Designing a helical minibinder against an Hsp20 family chaperone

Our starting design is an 85-residue minibinder of three helices, set against an ATP-independent chaperone of the alpha-crystallin/Hsp20 family from Candidatus Moduliflexota. All structures and outcomes here are model predictions, and none comes from an experiment.

Target sequence: MPVIIKWNPTDDLFVLNETFSQMLDQVSNIFQQRKTPETSSAWAPIADMYETDNAFILHIELAGIDKETLEILFQEGALMIRGKRPFNAHMQSAKIHRIERMYGLFQRTFWIPAPVEAQTITASYDRGILNIYLPKLTHPDVEQVKIPITFK

Starting binder sequence: MSASERRILRKIREFLREVYREGKKIAKSNLDKDDKLIKVAFAFADLYYQAKDAIMMYPGDKEAEELYKEVVEKFLEIVEEILSQ

Co-folded model of the target and the binder:
């Protein structure tokens, strides 16, 4: 559910969200009819982000990605993820009946609304979910940090 | 408005300007209509989520709401341009 429906401060925001969602569905239908997925543009994985007293937490759906391409960067209050989901060799030689998953490059940026301790950010990739833990900061001032990833 | 919110909204708006320029170039390119729609949707995907996250982070904030509205409106403007070809 879009947050607008639950809070719904204006009908304009709700209508705009539904219109955009409908256009994404139309693009997805076009994409599904192709025999070879688009790989030259970066798709955006879906995610949850929530905040506890001590941290921000992200859960990002990234099943089947190439682990060697996965990169997580934190800079100036933004957490950026990027990498690639490869179109595997079996699919390249097969008769395709349906492609619903996005393939190729992916990228998504999450703005963190309060200072975090960049040196203590951790990430783990487990059963297709990228989990990122961002502890809240009492001492700002890190320019950029590359987050290590634990694969399970 | 906090300094953090002001910075975040400014950065998202800078990204909107970049993505809009890219979307207009895609719309005017030699690609077929379906390829244009796909590339524009992908170009806006991260931006759309950033703007949507901003309205969740700052509930009721008029500038965040206006930014989200502008992102969606500019996306639809480009889509309409492509569909009219």
């Amino acid at each position: 559910m879009p947050v607008i429906i639950k809070w719904n401060p204006t009908d304009d925001l709700f209508v705009l969200n539904e219109t955009f969602s409908q256009m994404l569905d139309q693009v997805s239908n076009i994409f599904q009819q192709r025999k070879t997925p688009e790989t030259s543009s970066a798709w955006a994985p879906i995610a949850d982000m929530y905040e506890t007293d001590n941290a921000f937490i992200l859960h990002i759906e990234l099943a089947g990605i190439d682990k060697e391409t996965l990169e997580i960067l934190f800079q100036e209050g933004a957490l950026m993820i990027r990498g690639k989901r490869p179109f595997n060799a079996h699919m390249q030689s097969a008769k395709i009946h349906r492609i619903e998953r996005m393939y190729g490059l992916f990228q998504r940026t999450f703005w963190i609304p309060a200072p975090v301790e960049a040196q203590t950010i951790t990430a783990s990739y487990d059963r297709g979910i990228l989990n990122i833990y961002l502890p809240k900061l009492t001492h700002p001032d890190v320019e950029q940090v590359k987050i290590p990833i634990t694969f399970k | 408005m906090s300094a953090s919110e002001r910075r975040i909204l400014r950065k998202i708006r800078e990204f909107l300007r970049e993505v809009y320029r890219e979307g207009k170039k895609i719309a005017k390119s030699n690609l077929d209509k379906d390829d244009k729609l796909i590339k524009v949707a992908f170009a806006f995907a991260d931006l759309y989520y950033q703007a949507k996250d901003a309205i969740m982070m700052y509930p009721g904030d008029k500038e965040a709401e206006e930014l989200y509205k502008e992102v969606v409106e500019k996306f639809l403007e480009i889509v309409e341009e492509i569909l009219s070809q």

The binder's first helix rests on Trp111, in a strand of the target. Its second helix carries most of the interface, reaching the target's helical Val27 and Ile30, the loop around Trp43, and the strand from Arg108 to Trp111. Its third helix lies along the target's largely hydrophobic stretch from Leu13 to Met23. Each candidate is made from the current lead and compared with it, beginning with this design.

1. We begin with Val72Met, in the third helix, where valine packs against the target's Leu16 and Phe20. Predicted binding is essentially unchanged, so the starting design remains the current lead. Methionine touches the same residues, which suggests that this site has room for a longer hydrophobic chain but little to offer it.

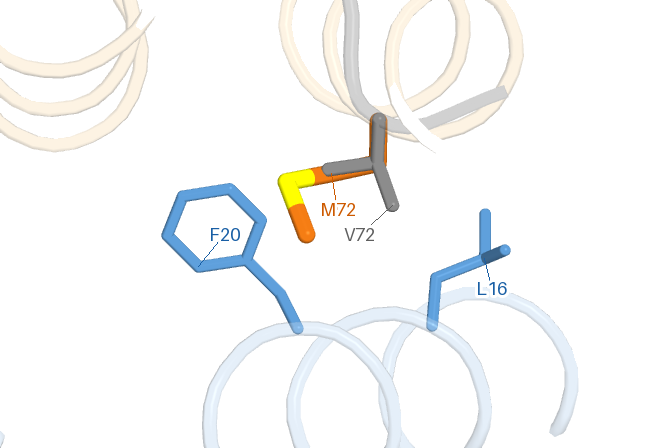
Val72Met beside the target's Leu16 and Phe20, with the old side chain in gray, the new one in orange and target residues in blue. Throughout, dashed lines are the polar contacts of just the one model drawn; only those that persist from model to model count as bonds in the text.

2. Ile8Tyr replaces a first-helix side chain that lies against the target's Trp111. The edit is predicted to weaken binding. Tyrosine still reaches Trp111, but the binder's Ile12 no longer does, and its Asp53 loses a salt bridge to the target's Arg108. The bulkier ring may push its neighbours out of position, at a cost that new contacts elsewhere do not repay.

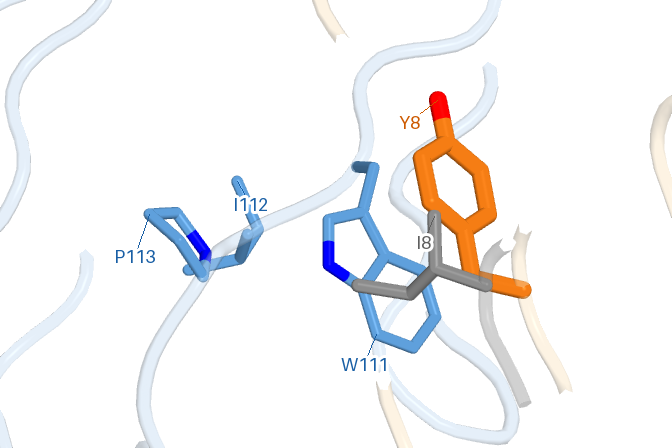
Ile8Tyr with the target's Trp111, Ile112 and Pro113.

3. Next comes Ser4Pro/Leu37Ile/Tyr68Phe/Glu80Lys. Ser4 grazes the target's Pro113, Leu37 grazes its Val27 and Ile30, and Glu80 has no lasting partner. Tyr68 packs on the target's Leu13 and Asn17 and hydrogen bonds to the latter. Together, the edits are predicted to weaken binding. Phe68 keeps the packing and adds the target's Trp7, but has no hydroxyl for the hydrogen bond. Ile37 only brushes Val27, while Pro4 and Lys80 make no lasting contact. The missing bond is a plausible cause, though no edit is isolated.

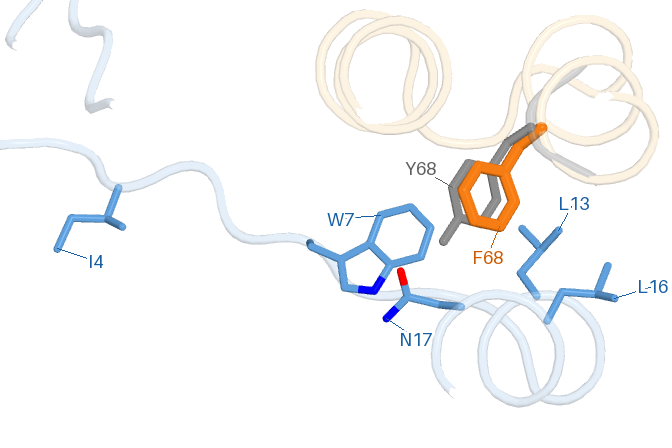
Tyr68Phe among the target's Trp7, Leu13, Leu16 and Asn17.

4. Asp35Val/Tyr49Lys alters the second helix, where Asp35 forms a salt bridge with the target's Arg34 and Tyr49 packs against its Ala44 and Arg108. This candidate is predicted to weaken binding sharply. No reliable bound arrangement emerges, so we can reason only from chemistry: valine cannot form the salt bridge, and lysine would bring a positive charge close to Arg108. Either could be responsible.

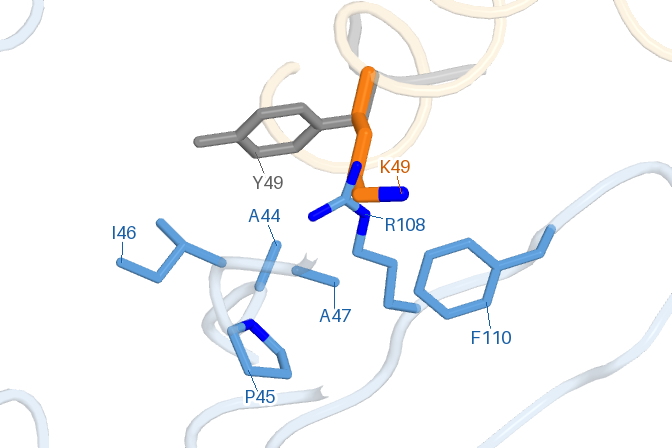
Tyr49Lys, overlaid on the earlier design's pose, near the target's Ala44, Ile46 and Arg108.

5. Ile8Trp returns to the isoleucine that sits on the target's Trp111. Again, the edit is predicted to weaken binding. The new ring touches Trp111, and so does the binder's Glu5, but its Lys11 and Ile12 lose their packing there and Gln50 loses its hydrogen bond. As with tyrosine, a large aromatic seems to disturb a cluster that compact isoleucine fits.

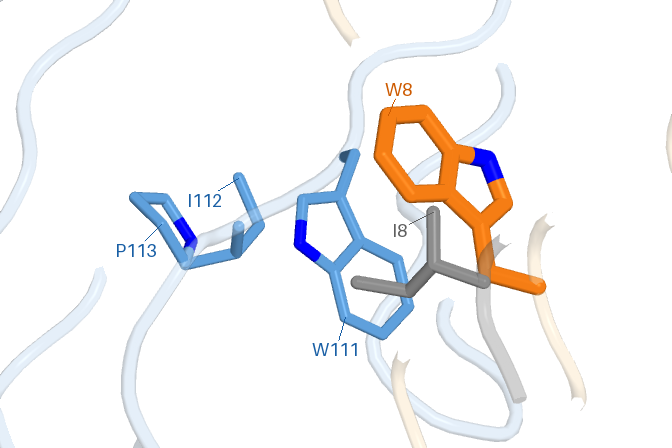
Ile8Trp with the target's Trp111, Ile112 and Pro113.

6. Now take Ile8Trp/Phe42Tyr/Met56Gln/Val72Glu. On the target, Ile8 meets Trp111; Phe42 meets Glu38, Ser41, Trp43 and Met102; Met56 skims Val3; and Val72 meets Leu16 and Phe20. The combination is predicted to weaken binding greatly. The binder shifts, and although Trp8 stays on Trp111, the same neighbouring contacts vanish as with Ile8Trp alone. Tyr42 keeps only Trp43 and Met102, Gln56 has no steady partner, and Glu72 just brushes the target's Leu13. A charge facing a hydrophobic patch probably adds to the cost of Trp8.

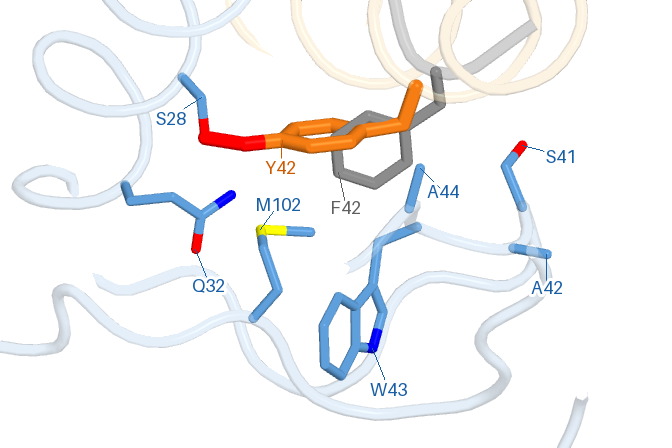
Phe42Tyr near the target's Ser41, Trp43 and Met102.

7. In Leu37Gln/Leu76Pro, the first leucine lightly touches the target's Val27 and Ile30, and the second, in the third helix, packs on its Thr19. The pair is predicted to weaken binding. Gln37 keeps the same faint contacts, while Pro76 lies against the target's Met23 instead. Proline may distort the helix, and polar glutamine is a poor match for its hydrophobic neighbours, but we cannot separate these effects.

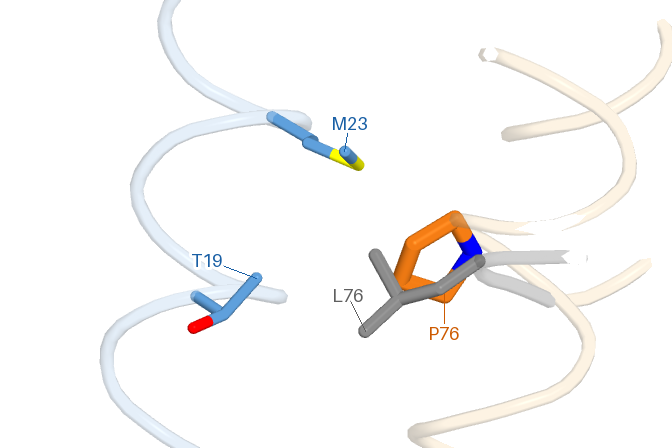
Leu76Pro beside the target's Thr19 and Met23.

8. Asp53Glu lengthens a second-helix acid that forms a salt bridge with the target's Arg108. Conservative as it is, the edit is predicted to weaken binding. The bridge survives, and the binder even gains contacts with the target's Ser41 and Trp7, so the contacts do not explain the result. Perhaps the longer, more flexible chain holds the bridge less well.

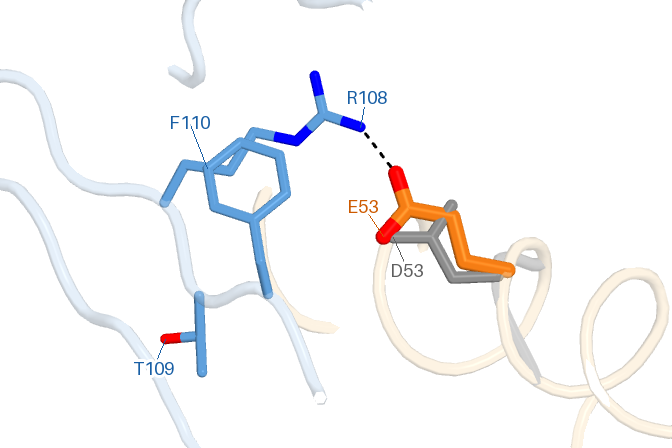
Asp53Glu with the target's Arg108, Thr109 and Phe110.

9. Consider Arg7Ala/Asp34Pro/Ala41Lys/Gln50Glu. Arg7 skims the target's Glu76, Asp34 packs on its Ile30, and Ala41 on its Val27. Gln50 lies against the target's Thr109 and Trp111, hydrogen bonding to the tryptophan. This set is predicted to weaken binding severely, and the model finds no dependable placement for the binder. A lysine facing hydrophobic Val27 and a proline in the second helix are both suspects, but neither is tested alone.

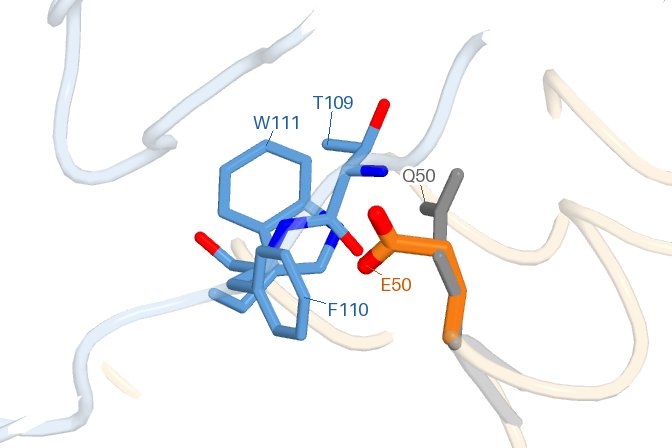
Gln50Glu, overlaid on the earlier design's pose, with the target's Thr109, Phe110 and Trp111.

10. Phe42Leu/Tyr48His changes two aromatics of the second helix. Phe42 sits among the target's Glu38, Ser41, Trp43 and Met102, while Tyr48 packs on its Phe20 and hydrogen bonds to its Asn17. The pair is predicted to strengthen binding and becomes the current lead. Leu42 keeps Ser41 and Trp43, and His48 keeps Phe20 without the hydrogen bond. Elsewhere, the binder's Phe44, Ile55 and Leu76 gain packing on the target's Phe20, Leu13 and Ile5, respectively. The smaller side chains may let the helices settle more snugly, though the credit belongs to the pair.

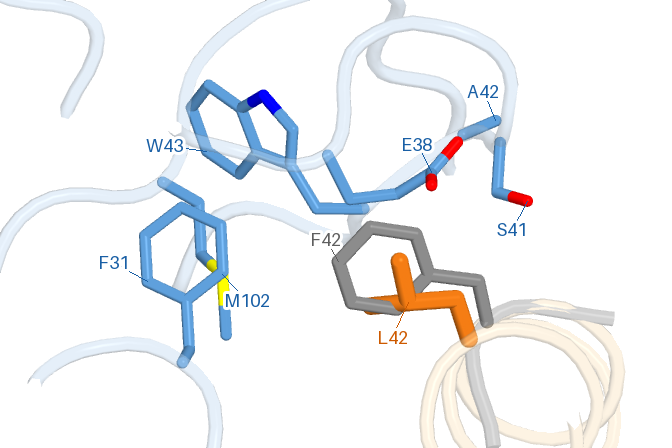
Phe42Leu among the target's Glu38, Ser41, Trp43 and Met102.

11. From this new lead comes Leu42Val/Glu65Tyr. Leu42 packs on the target's Ser41 and Trp43, and Glu65, in the third helix, on its Leu13. These edits are predicted to weaken binding markedly. Val42 touches the target's Ser41 and Ala42 but misses Trp43. Tyr65 adds the target's Leu16, while the binder's Lys69 loses a salt bridge to the target's Asp11. Valine may be too short for the loop, although the tyrosine could also contribute.

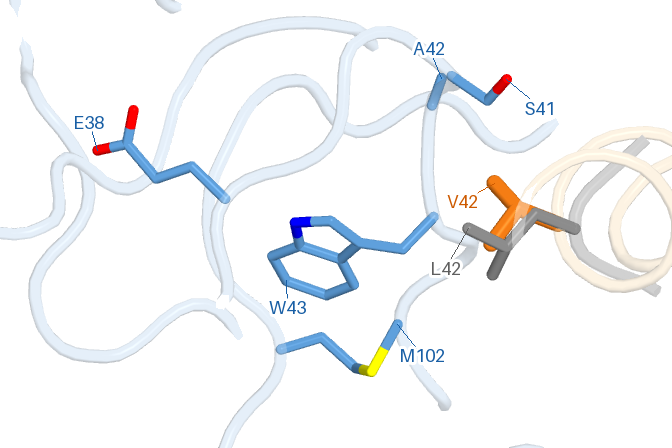
Leu42Val with the target's Ser41, Ala42 and Trp43.

12. Met57Pro/Phe75Ala replaces a methionine lying on the target's Trp111 and Pro113 and a phenylalanine lying on its Phe20 and Met23. The candidate is predicted to weaken binding. Pro57 has no lasting contact, Ala75 retains only Phe20, and the binder's Ile55 comes away from the target's Leu13. Losing hydrophobic cover on both patches is the likely reason.

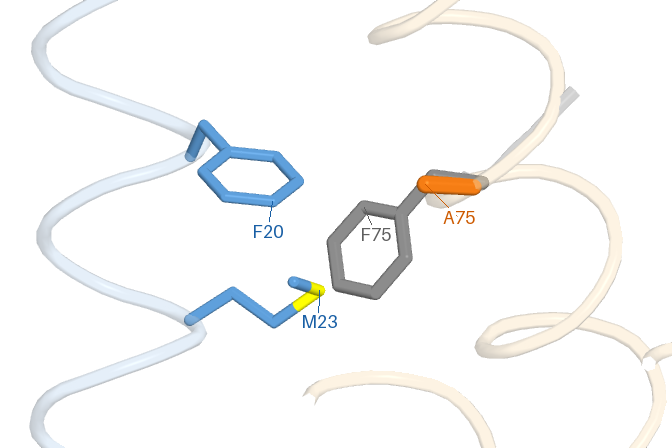
Phe75Ala beside the target's Phe20 and Met23.

13. Val72Met appears again, now in a lead whose valine packs only on the target's Leu16. Predicted binding stays about level, and the edit is not kept. Methionine adds the target's Phe20, but the binder's Ala41 loses the target's Val27, and other contacts rearrange. The gains and losses appear to cancel.

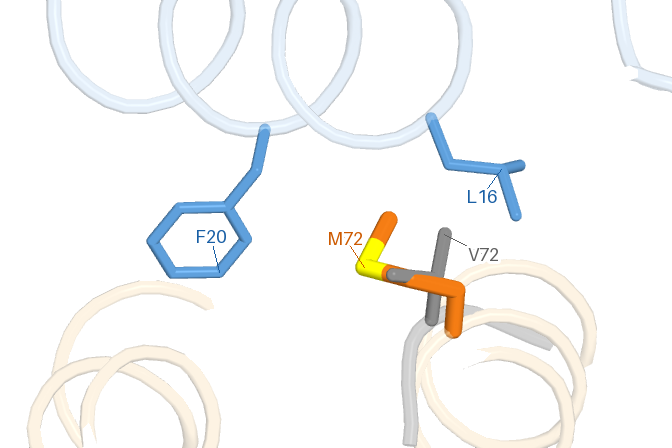
Val72Met with the target's Leu16 and Phe20.

14. The next candidate is Leu42Ala/Ala45Gly/Gln50Glu/Met57Tyr. On the target, Leu42 meets Ser41 and Trp43, Ala45 grazes Ala44, Gln50 meets Thr109 and hydrogen bonds to Trp111, and Met57 covers Trp111 and Pro113. The set is predicted to weaken binding substantially. Ala42 keeps only Ser41, and Gly45 has no steady contact. Glu50 preserves the glutamine's contacts, while Tyr57 packs on the target's Met49 and Pro113 and hydrogen bonds to the Trp111 backbone. Position 42 has again lost Trp43, and glycine may loosen the helix, so these are the likelier causes.

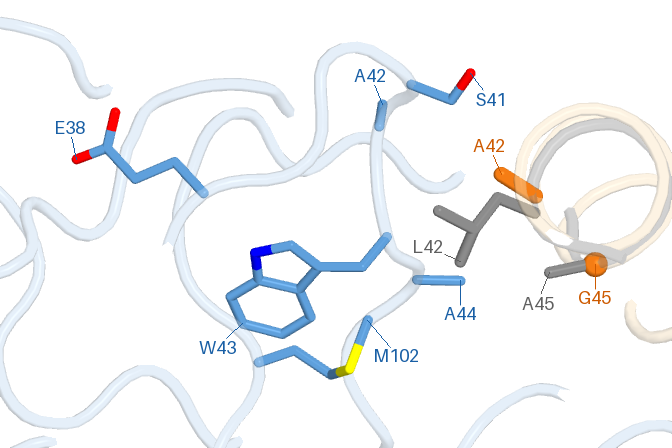
Leu42Ala/Ala45Gly near the target's Ser41, Trp43 and Ala44.

15. Ser4Met/Ala41Val/Ala45Gln/Glu65Arg touches all three helices. Ser4 has no steady partner in this lead, Ala41 packs on the target's Val27, Ala45 skims its Ala44, and Glu65 packs on its Leu13. The combination is predicted to strengthen binding, making it the current lead. On the target, Met4 now covers Pro113, Ala114 and Pro115, and Val41 reaches Met23 and Leu24 as well as Val27. Gln45 packs on Leu24 and Ala44 and hydrogen bonds to the Ala44 backbone, while Arg65 stays on Leu13. Larger side chains seem to fill gaps left by small ones, though their individual shares are unknown.

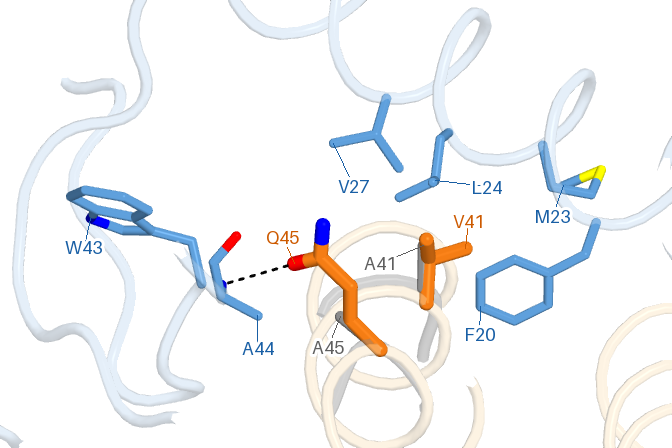
Ala41Val/Ala45Gln with the target's Met23, Leu24, Val27 and Ala44.

16. Leu37Ile, on its own, changes a second-helix leucine that now only brushes the target's Met23 and Val27. It is predicted to strengthen binding and is carried into the current lead. Isoleucine packs against the target's Met23 and Ile30, probably because branching nearer the backbone suits this surface. The same edit was part of the third candidate, where its companions may have masked a benefit or the surroundings may not yet have suited it.

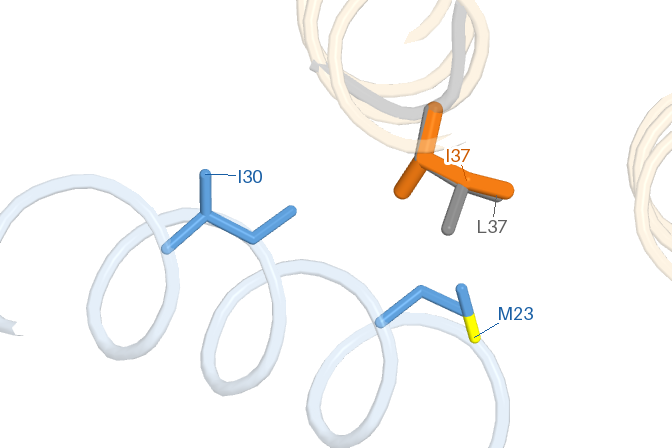
Leu37Ile beside the target's Met23 and Ile30.

17. In Met4Trp/Val72Met, Met4 starts on the target's Pro113, Ala114 and Pro115, and Val72 on its Leu16. The prediction shows no real change in binding, so the current lead stands. Trp4 keeps the loop contacts and hydrogen bonds to the backbone of the target's Ile112, and Met72 adds its Phe20. However, the binder's Ile37 loses the target's Ile30, which may offset those gains.

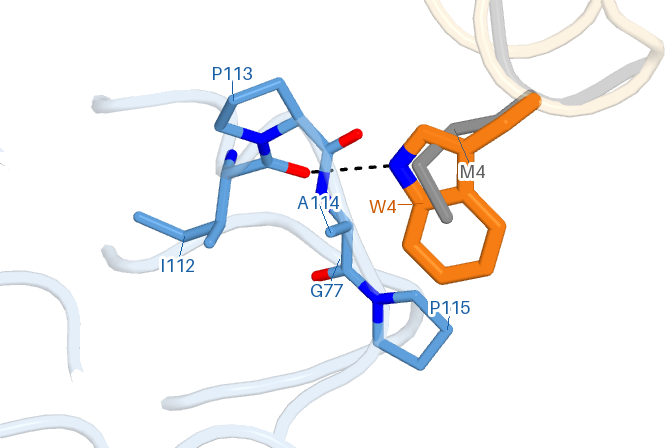
Met4Trp with the target's Ile112, Pro113, Ala114 and Pro115.

The best design overall is therefore the sixteenth candidate, carrying Ser4Met/Leu37Ile/Ala41Val/Phe42Leu/Ala45Gln/Tyr48His/Glu65Arg. It is predicted to bind far more strongly than the start, with a confidently modelled interface.

Final binder sequence: MSAMERRILRKIREFLREVYREGKKIAKSNLDKDDKIIKVVLAFQDLHYQAKDAIMMYPGDKEARELYKEVVEKFLEIVEEILSQ

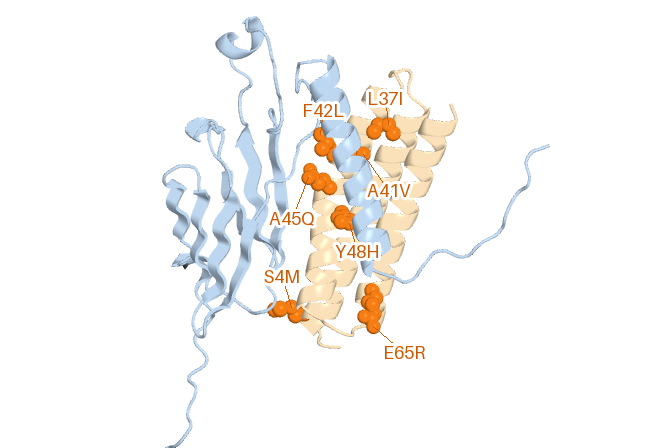
The whole final complex, with the target in pale blue, the binder in pale orange and the side chains that differ from the start as orange spheres.

So what does this target want? Along its helical surface from Leu13 to Ile30, the predictions favor close hydrophobic packing, supplied by the binder's Ile37, Ile38, Val41, Phe44 and Phe75, with valine or methionine at position 72. At the target's Trp43 loop, they favor leucine at binder position 42, introduced together with His48, and a nearby Gln45 that reaches the loop's backbone. Around the target's Trp111, they favor compact Ile8 supported by Ile12, Gln50 and Met57, with a sizeable hydrophobic residue at position 4 over the adjoining loop.

The favored design also keeps its polar pairings: the binder's Asp35, Asp46, Asp53 and Tyr68 meet the target's Arg34, Thr109, Arg108 and Asn17, respectively. The clearest things to avoid, since they are tested alone, are large aromatics at position 8 and a longer acid at position 53. On the weaker evidence of combined edits, the predictions also disfavor very short side chains at positions 42 and 75, charges at positions 41, 49 and 72, and proline or glycine in the binding helices.